Researcher: The target is a DUF3577 domain-containing protein from Rhizobiaceae: MTKEFTDLQGLAVGQVWQHKNGNCYEIYDFTNLEAGRQDEYPTTVSYRNIHTGAPYSRKVSRWAGSFTRREDLEKNNELTILVSALVGGETVTRSYQLKGLRAACIDQAKAKFAEELGEVDRWVFINTTGKTVHKIEKVVSNG

The starting minibinder is: GIQTFHVPNVKNPYVVDQLNMMIPEEMAKGEGVMLQDIRFKDGVLNVTIDVDLESKEARRFLRRLRRFLREQ

Computed backbone of the complex, before any changes:
Amino acid sequence: MTKEFTDLQGLAVGQVWQHKNGNCYEIYDFTNLEAGRQDEYPTTVSYRNIHTGAPYSRKVSRWAGSFTRREDLEKNNELTILVSALVGGETVTRSYQLKGLRAACIDQAKAKFAEELGEVDRWVFINTTGKTVHKIEKVVSNG
Amino acid sequence: GIQTFHVPNVKNPYVVDQLNMMIPEEMAKGEGVMLQDIRFKDGVLNVTIDVDLESKEARRFLRRLRRFLREQ
């Protein structure tokens, strides 16, 4: 049996990285994870601008040298999550302003919804709305 | 401020779908409208939103929402 693996070069969903252009991006997905198909289908990282939401992708091999990890921004992100669900024959929609990146915020929103309303019969949709908000303070001192 | 609406005897079967498009579109503008709660069962609709009454855009949306609900 041949064991092969795909090296993601330390990248993972949920990380925030700053590109040399100054913009900050969140990693949200990878594609083409099969090790034996890299020449034809290279592994890509999918990422989005944390301010605009604009999505991008590139080969994982093209990541190093262009980005610097921003762990501080991973902790300060906020999102508004819309949750709509069927509860006891009633369609209920609520929104939540939550701290964290997308997946963590969605998990939090589902937990809060269930805590407030009880057992959910069916999730109708869960999505982000509005802008991703984080506080970036750029202090320039020429003293 | 919190704005609440109770609309009995709603005959439009698409009212929740329409509100779930209309309100989040306004929320995305960032002008002071935030959805709190929409409930619909047996023709009875309850809507709660938080509206920044100092915002002209938010007040304009509130008027639009009131008009929409009145037509239901």
């Amino acid at each position: 049996m041949t064991k092969e693996f795909t090296d993601l070069q330390g990248l993972a969903v949920g990380q925030v990285w700053q590109h040399k252009n100054g913009n900050c991006y969140e990693i949200y997905d990878f594609t083409n994870l099969e090790a034996g198909r890299q020449d034809e289908y290279p592994t890509t990282v999918s990422y989005r601008n944390i301010h605009t939401g604009a999505p991008y992708s590139r080969k994982v091999s093209r990541w190093a040298g262009s980005f610097t990890r921003r762990e501080d921004l991973e902790k300060n992100n906020e999102l508004t999550i819309l949750v709509s669900a069927l509860v006891g024959g009633e369609t209920v929609t609520r929104s939540y302003q939550l701290k964290g990146l997308r997946a963590a915020c969605i998990d939090q929103a589902k937990a809060k919804f269930a805590e407030e309303l009880g057992e959910v019969d069916r999730w109708v949709f869960i999505n982000t709305t509005g802008k991703t908000v984080h506080k970036i303070e750029k202090v320039v001192s020429n003293g | 401020g919190i704005q609440t609406f109770h609309v009995p005897n709603v005959k439009n079967p698409y009212v929740v779908d329409q509100l779930n498009m209309m309100i989040p579109e306004e929320m995305a503008k960032g002008e002071g409208v935030m959805l709190q709660d929409i409930r619909f069962k047996d023709g009875v609709l309850n809507v709660t939103i938080d509206v920044d009454l100092e915002s002209k855009e938010a007040r304009r949306f509130l008027r639009r929402l009131r008009r929409f609900l009145r037509e239901q």

Where do they meet?

Modeller: On a site made mostly of target strands. The binder's second strand, Met34 to Lys41, runs alongside target Gly88 to Gln97, pairing backbones at Thr91 and Thr93. Its first helix reaches target Leu82 and Thr93. All structures and outcomes here are computed, not measured. Residues numbered 80 and above are the target's; lower numbers are the binder's.

Researcher: Is D37S/R39K predicted to be deleterious to binding?

Modeller: Yes, deleterious. Asp37 forms a salt bridge with target Arg94, which the short, neutral serine only grazes. Lys39 lies against Glu90 and Val92 as arginine does, but lacks its bridge to Glu90. Either lost charge pair could be responsible.

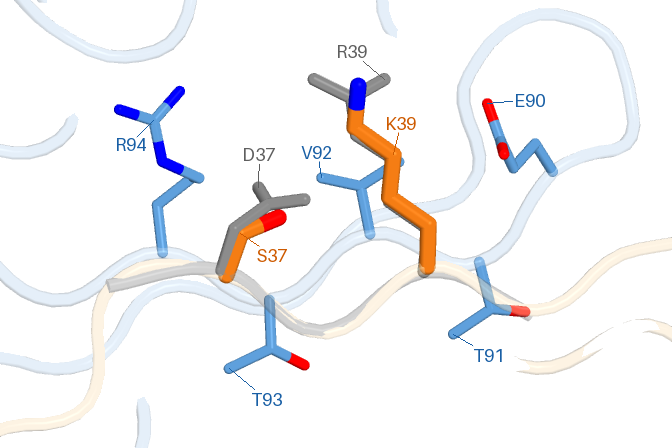
D37S/R39K near target Glu90, Val92 and Arg94, with old side chains gray, new ones orange and target residues blue. Throughout, dashed lines are the polar contacts of just the one model drawn; the description keeps to bonds found in a majority of the models.

Researcher: In which direction does K41I push predicted binding?

Modeller: Nowhere; it stays about level. Lys41 hydrogen-bonds to the Gly88 backbone and rests against Gly89 and Glu90, while isoleucine makes no lasting contact. Arg39's salt bridge and Phe40's backbone pairing also go, and Leu35 gains contact with Arg94. The contacts don't explain why so little changes.

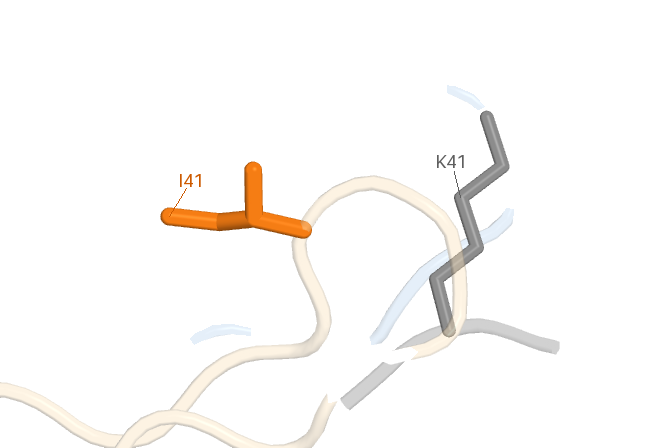
K41I, with no target residue near enough to draw.

Researcher: Would the D37R candidate be preferred over the parent, still the starting design?

Modeller: No, the parent is predicted to bind better. Arg37 reaches target Arg94, but puts positive beside positive where there was a salt bridge. Repulsion is the likely cost.

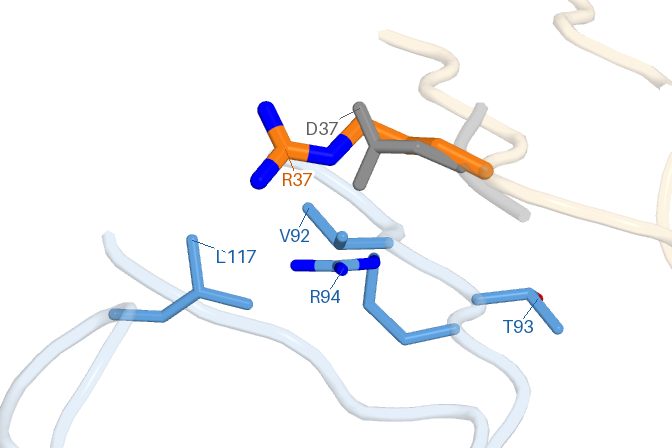
D37R with target Val92, Thr93 and Arg94.

Researcher: Would D37E tighten or loosen the modelled grip?

Modeller: Tighten it. Glutamate keeps the salt bridge and also lies against Arg94, probably because its extra methylene gives more reach. Asn20 loses some contact with Thr93, but this candidate becomes the parent.

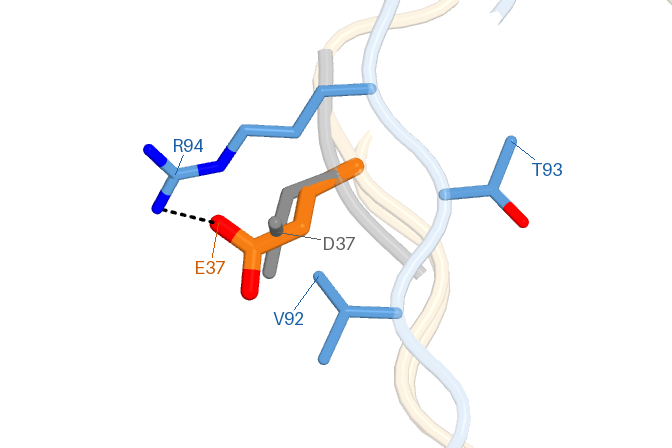
D37E with target Val92, Thr93 and Arg94.

Researcher: Is Q36I/R39E expected to harm binding?

Modeller: Yes, severely, and the candidate cannot be placed reliably on the target. In the parent, Gln36 only skims the surface, while Arg39 bridges to Glu90. Glutamate there would face another negative charge, a plausible cause, though the isoleucine may contribute.

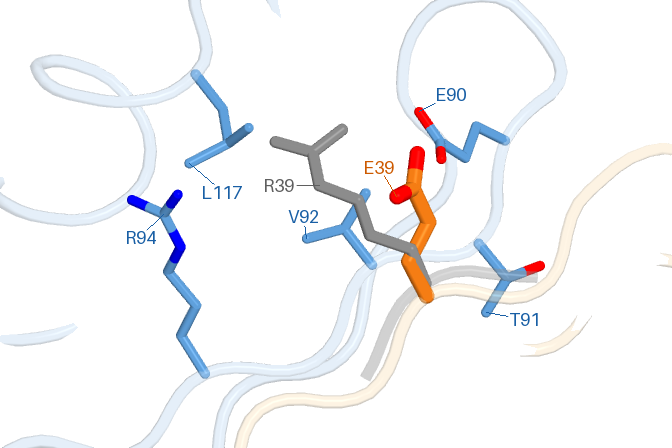
R39E laid onto the parent's pose, near target Glu90, Val92 and Arg94.

Researcher: Which way does L35N move predicted binding?

Modeller: Sharply downward. Leu35 nestles against target Leu82 and Thr93, and its backbone hydrogen-bonds to Ser95. Asparagine merely brushes Ser95, and Ile38 loses its packing against Thr93. New backbone bonds from Gln36 to Ser95 apparently cannot make up for the lost hydrophobic contact.

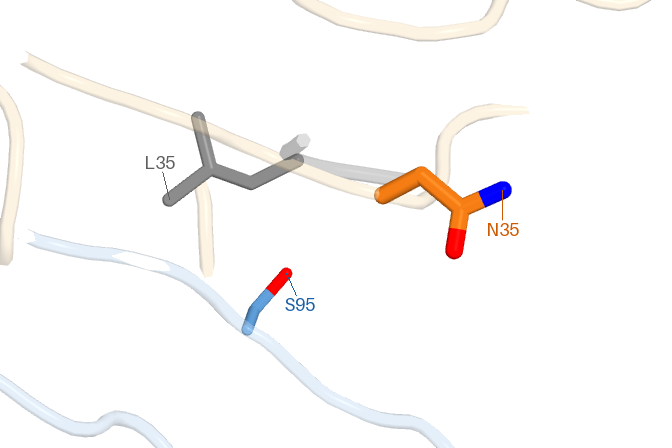
L35N with target Ser95.

Researcher: Would L35Y be preferred over the parent?

Modeller: No, the predictions favor the parent. Tyrosine loses leucine's contacts with Leu82 and Thr93 and only grazes Arg94 and Ser95, although the Met34 and Gln36 backbones gain hydrogen bonds. The position seems to need leucine's compact shape as well as a nonpolar surface.

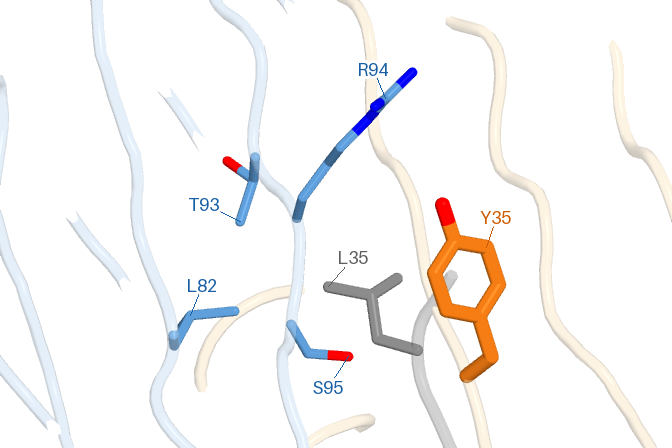
L35Y with target Leu82, Thr93, Arg94 and Ser95.

Researcher: Would P24A/A28G tighten or loosen the grip?

Modeller: Tighten it, in the prediction. Both sit in the first helix. Ala24 keeps proline's contact with Leu82, and position 28 stays marginal. Asn20 trades Phe125 for Thr93 and Ile126, and Met21 also reaches Ile126. Removing a proline may let the helix settle, but neither replacement is tried alone. Both pass into the new parent.

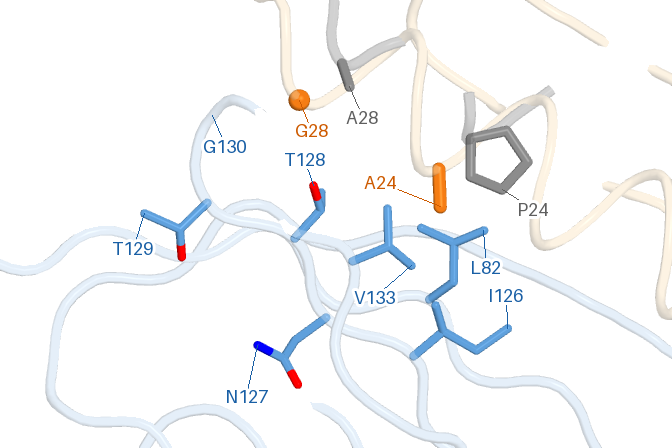
P24A/A28G with target Leu82, Ile126, Thr129 and Gly130.

Researcher: Is N20M/G28Q deleterious in the model?

Modeller: Yes. Asn20 hydrogen-bonds to the hydroxyl-bearing Ser84 and Thr93, while methionine simply leans on them. Gln28 gains contact with Thr129, but Met21, Ala24 and Met27 each lose some. Missing hydrogen bonds or added bulk at 28 could be to blame.

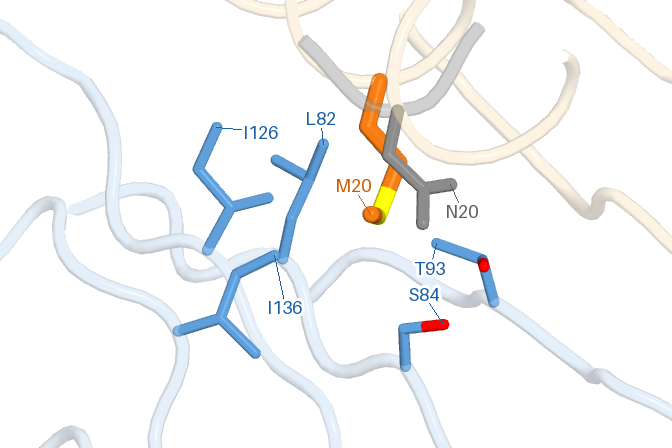
N20M with target Ser84, Thr93 and Ile126.

Researcher: In which direction does M21Q/L35E push predicted binding?

Modeller: Steeply downward, and the binder shifts position. Gln21 gives up methionine's contacts with the nonpolar Ile126 and Val133, and Glu35 gives up leucine's with Leu82 and Thr93. The result fits the earlier losses at 35, though both replacements remove hydrophobic contact.

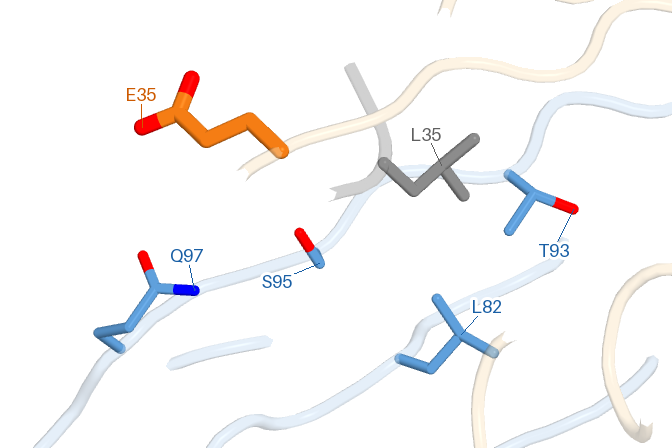
L35E with target Leu82, Thr93, Ser95 and Gln97.

Researcher: Would E25F/M27Y be preferred over the parent?

Modeller: Yes, it is predicted to bind better. Tyr27 keeps methionine's contacts with Thr80, Leu82 and Ser95, extends to Thr129 and hydrogen-bonds to Ser95. A ring with a hydroxyl suits that partly polar patch. Ile23 now meets Leu82 and Ala24 meets Asn127, while Asn20 and Met21 leave Ile126. Glu25 hardly reaches the target and Phe25 has no consistent contact, so tyrosine is the likelier contributor, though it is not isolated. This is the new parent.

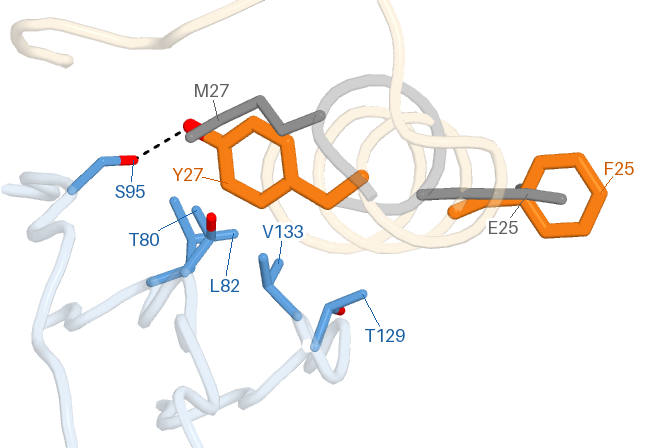
E25F/M27Y with target Thr80, Leu82, Ser95, Thr129 and Val133.

Researcher: Would M34L/E37Q tighten or loosen the modelled grip?

Modeller: Neither, likely, so the parent stays. Leu34 keeps methionine's contact with Gln97 but not Thr80. Gln37 still lies against Arg94, with a hydrogen bond in place of the salt bridge. This suggests that length and a compatible polar tip can serve at 37 without a charge.

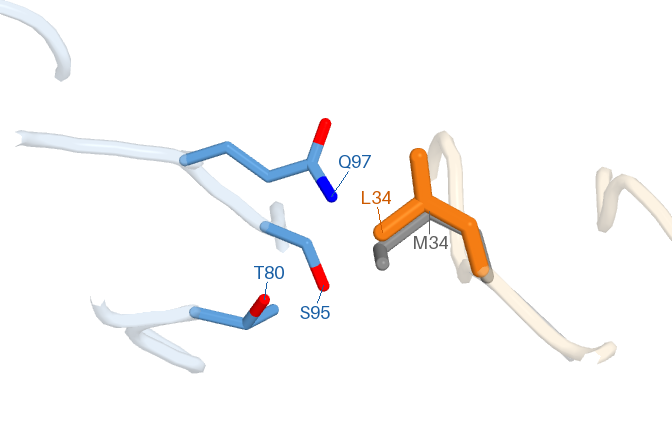
M34L with target Thr80, Ser95 and Gln97.

Researcher: Is R39Q deleterious to predicted binding?

Modeller: Yes, strongly. Glutamine hydrogen-bonds to Glu90 but loses arginine's salt bridge and its contact with Val92. Lys41 also slips off Gly89, and Tyr27 loses some contact with Ser95. Arginine's length and charge probably both help, even with the positive Arg94 nearby, though K41I suggests the bridge alone is not the explanation.

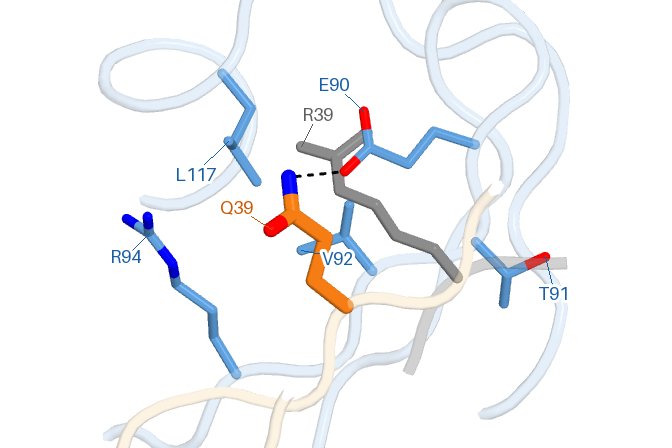
R39Q with target Glu90, Val92 and Arg94.

Researcher: Where does M34I/F40L take predicted binding?

Modeller: Downward. The shorter, branched Ile34 loses Thr80 and scarcely reaches Gln97. Leu40 keeps phenylalanine's backbone pairing with Thr91, but Leu35's bond to Ser95 and Lys41's contact with Gly89 disappear. Either replacement might unsettle the strand.

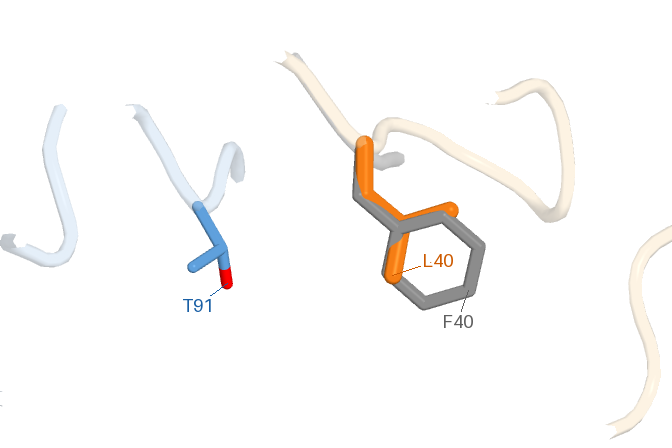
F40L with target Thr91.

Researcher: Would Q36E/F40M be preferred over the parent?

Modeller: No, the parent is expected to bind better. Glu36 skims the target just as glutamine does, and Met40 still pairs with Thr91, so their own contacts don't explain it. The same neighboring contacts at Leu35 and Lys41 vanish again, hinting that Phe40 supports the strand indirectly.

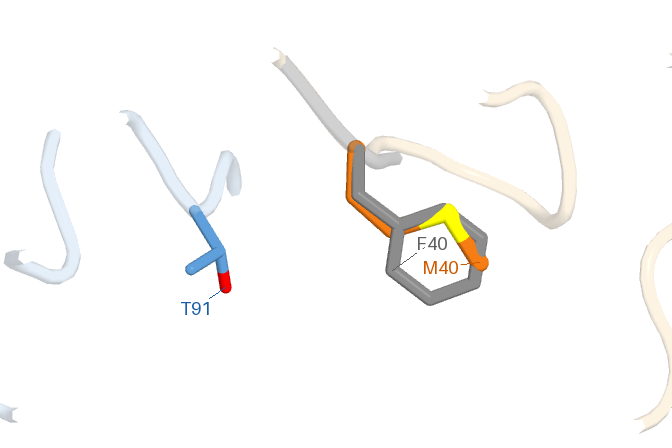
F40M with target Thr91.

Researcher: Would N20D/I38H tighten or loosen the grip?

Modeller: Loosen it greatly, by the prediction. Asp20 keeps asparagine's hydrogen bonds to Ser84 and Thr93, and His38 keeps isoleucine's contacts with Thr93 and adds a hydrogen bond. Ala24 loses Asn127, and Tyr27 moves from Thr129 to Thr128. Burying a charge or a polar ring may be costly, but the contacts hardly account for so large a drop.

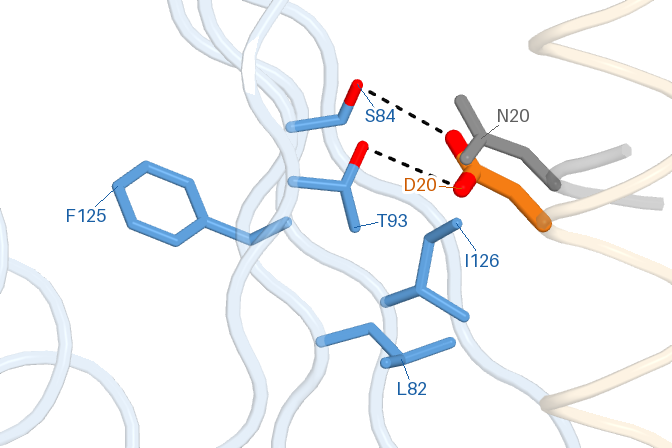
N20D with target Ser84, Thr93, Phe125 and Ile126.

Researcher: Which design comes out best overall?

Modeller: The one carrying P24A/E25F/M27Y/A28G/D37E. Its interface is modelled with confidence, and it is predicted to bind far better than the start: GIQTFHVPNVKNPYVVDQLNMMIAFEYGKGEGVMLQEIRFKDGVLNVTIDVDLESKEARRFLRRLRRFLREQ

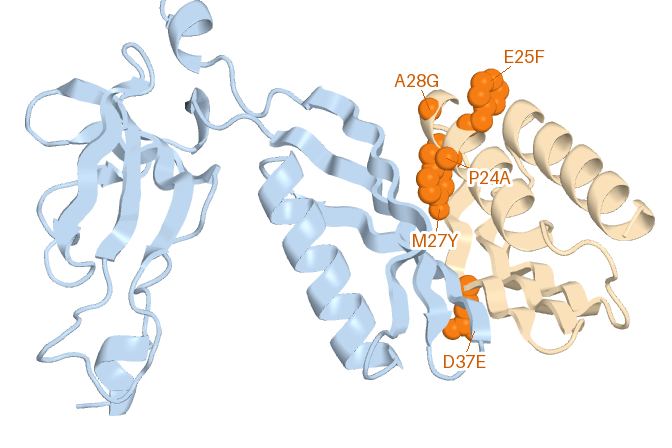
The final complex, with the target pale blue, the binder pale orange and side chains that differ from the start as orange spheres.

Researcher: What does this target want from a binder?

Modeller: The predictions favor a strand whose backbone pairs with target Thr91 and Thr93 through binder positions 40 and 38. The clearest side-chain preferences are leucine at 35 beside Thr93, glutamate or possibly glutamine at 37 against Arg94, and arginine at 39 across Glu90 and Val92. Position 41 appears more tolerant.

On weaker evidence, from paired replacements, they favor methionine or leucine at 34, isoleucine at 38 and phenylalanine at 40. In the helix they favor a neutral hydrogen-bonding residue at 20 for Ser84 and Thr93, small residues at 24 and 28, and tyrosine at 27 spanning Leu82 and Ser95.

They disfavor polar or bulky aromatic residues at 35, a positive charge at 37, and neutral or acidic replacements at 39. An extra hydrogen bond is no guarantee of better predicted binding, especially when it comes at the expense of a well-fitted nonpolar contact.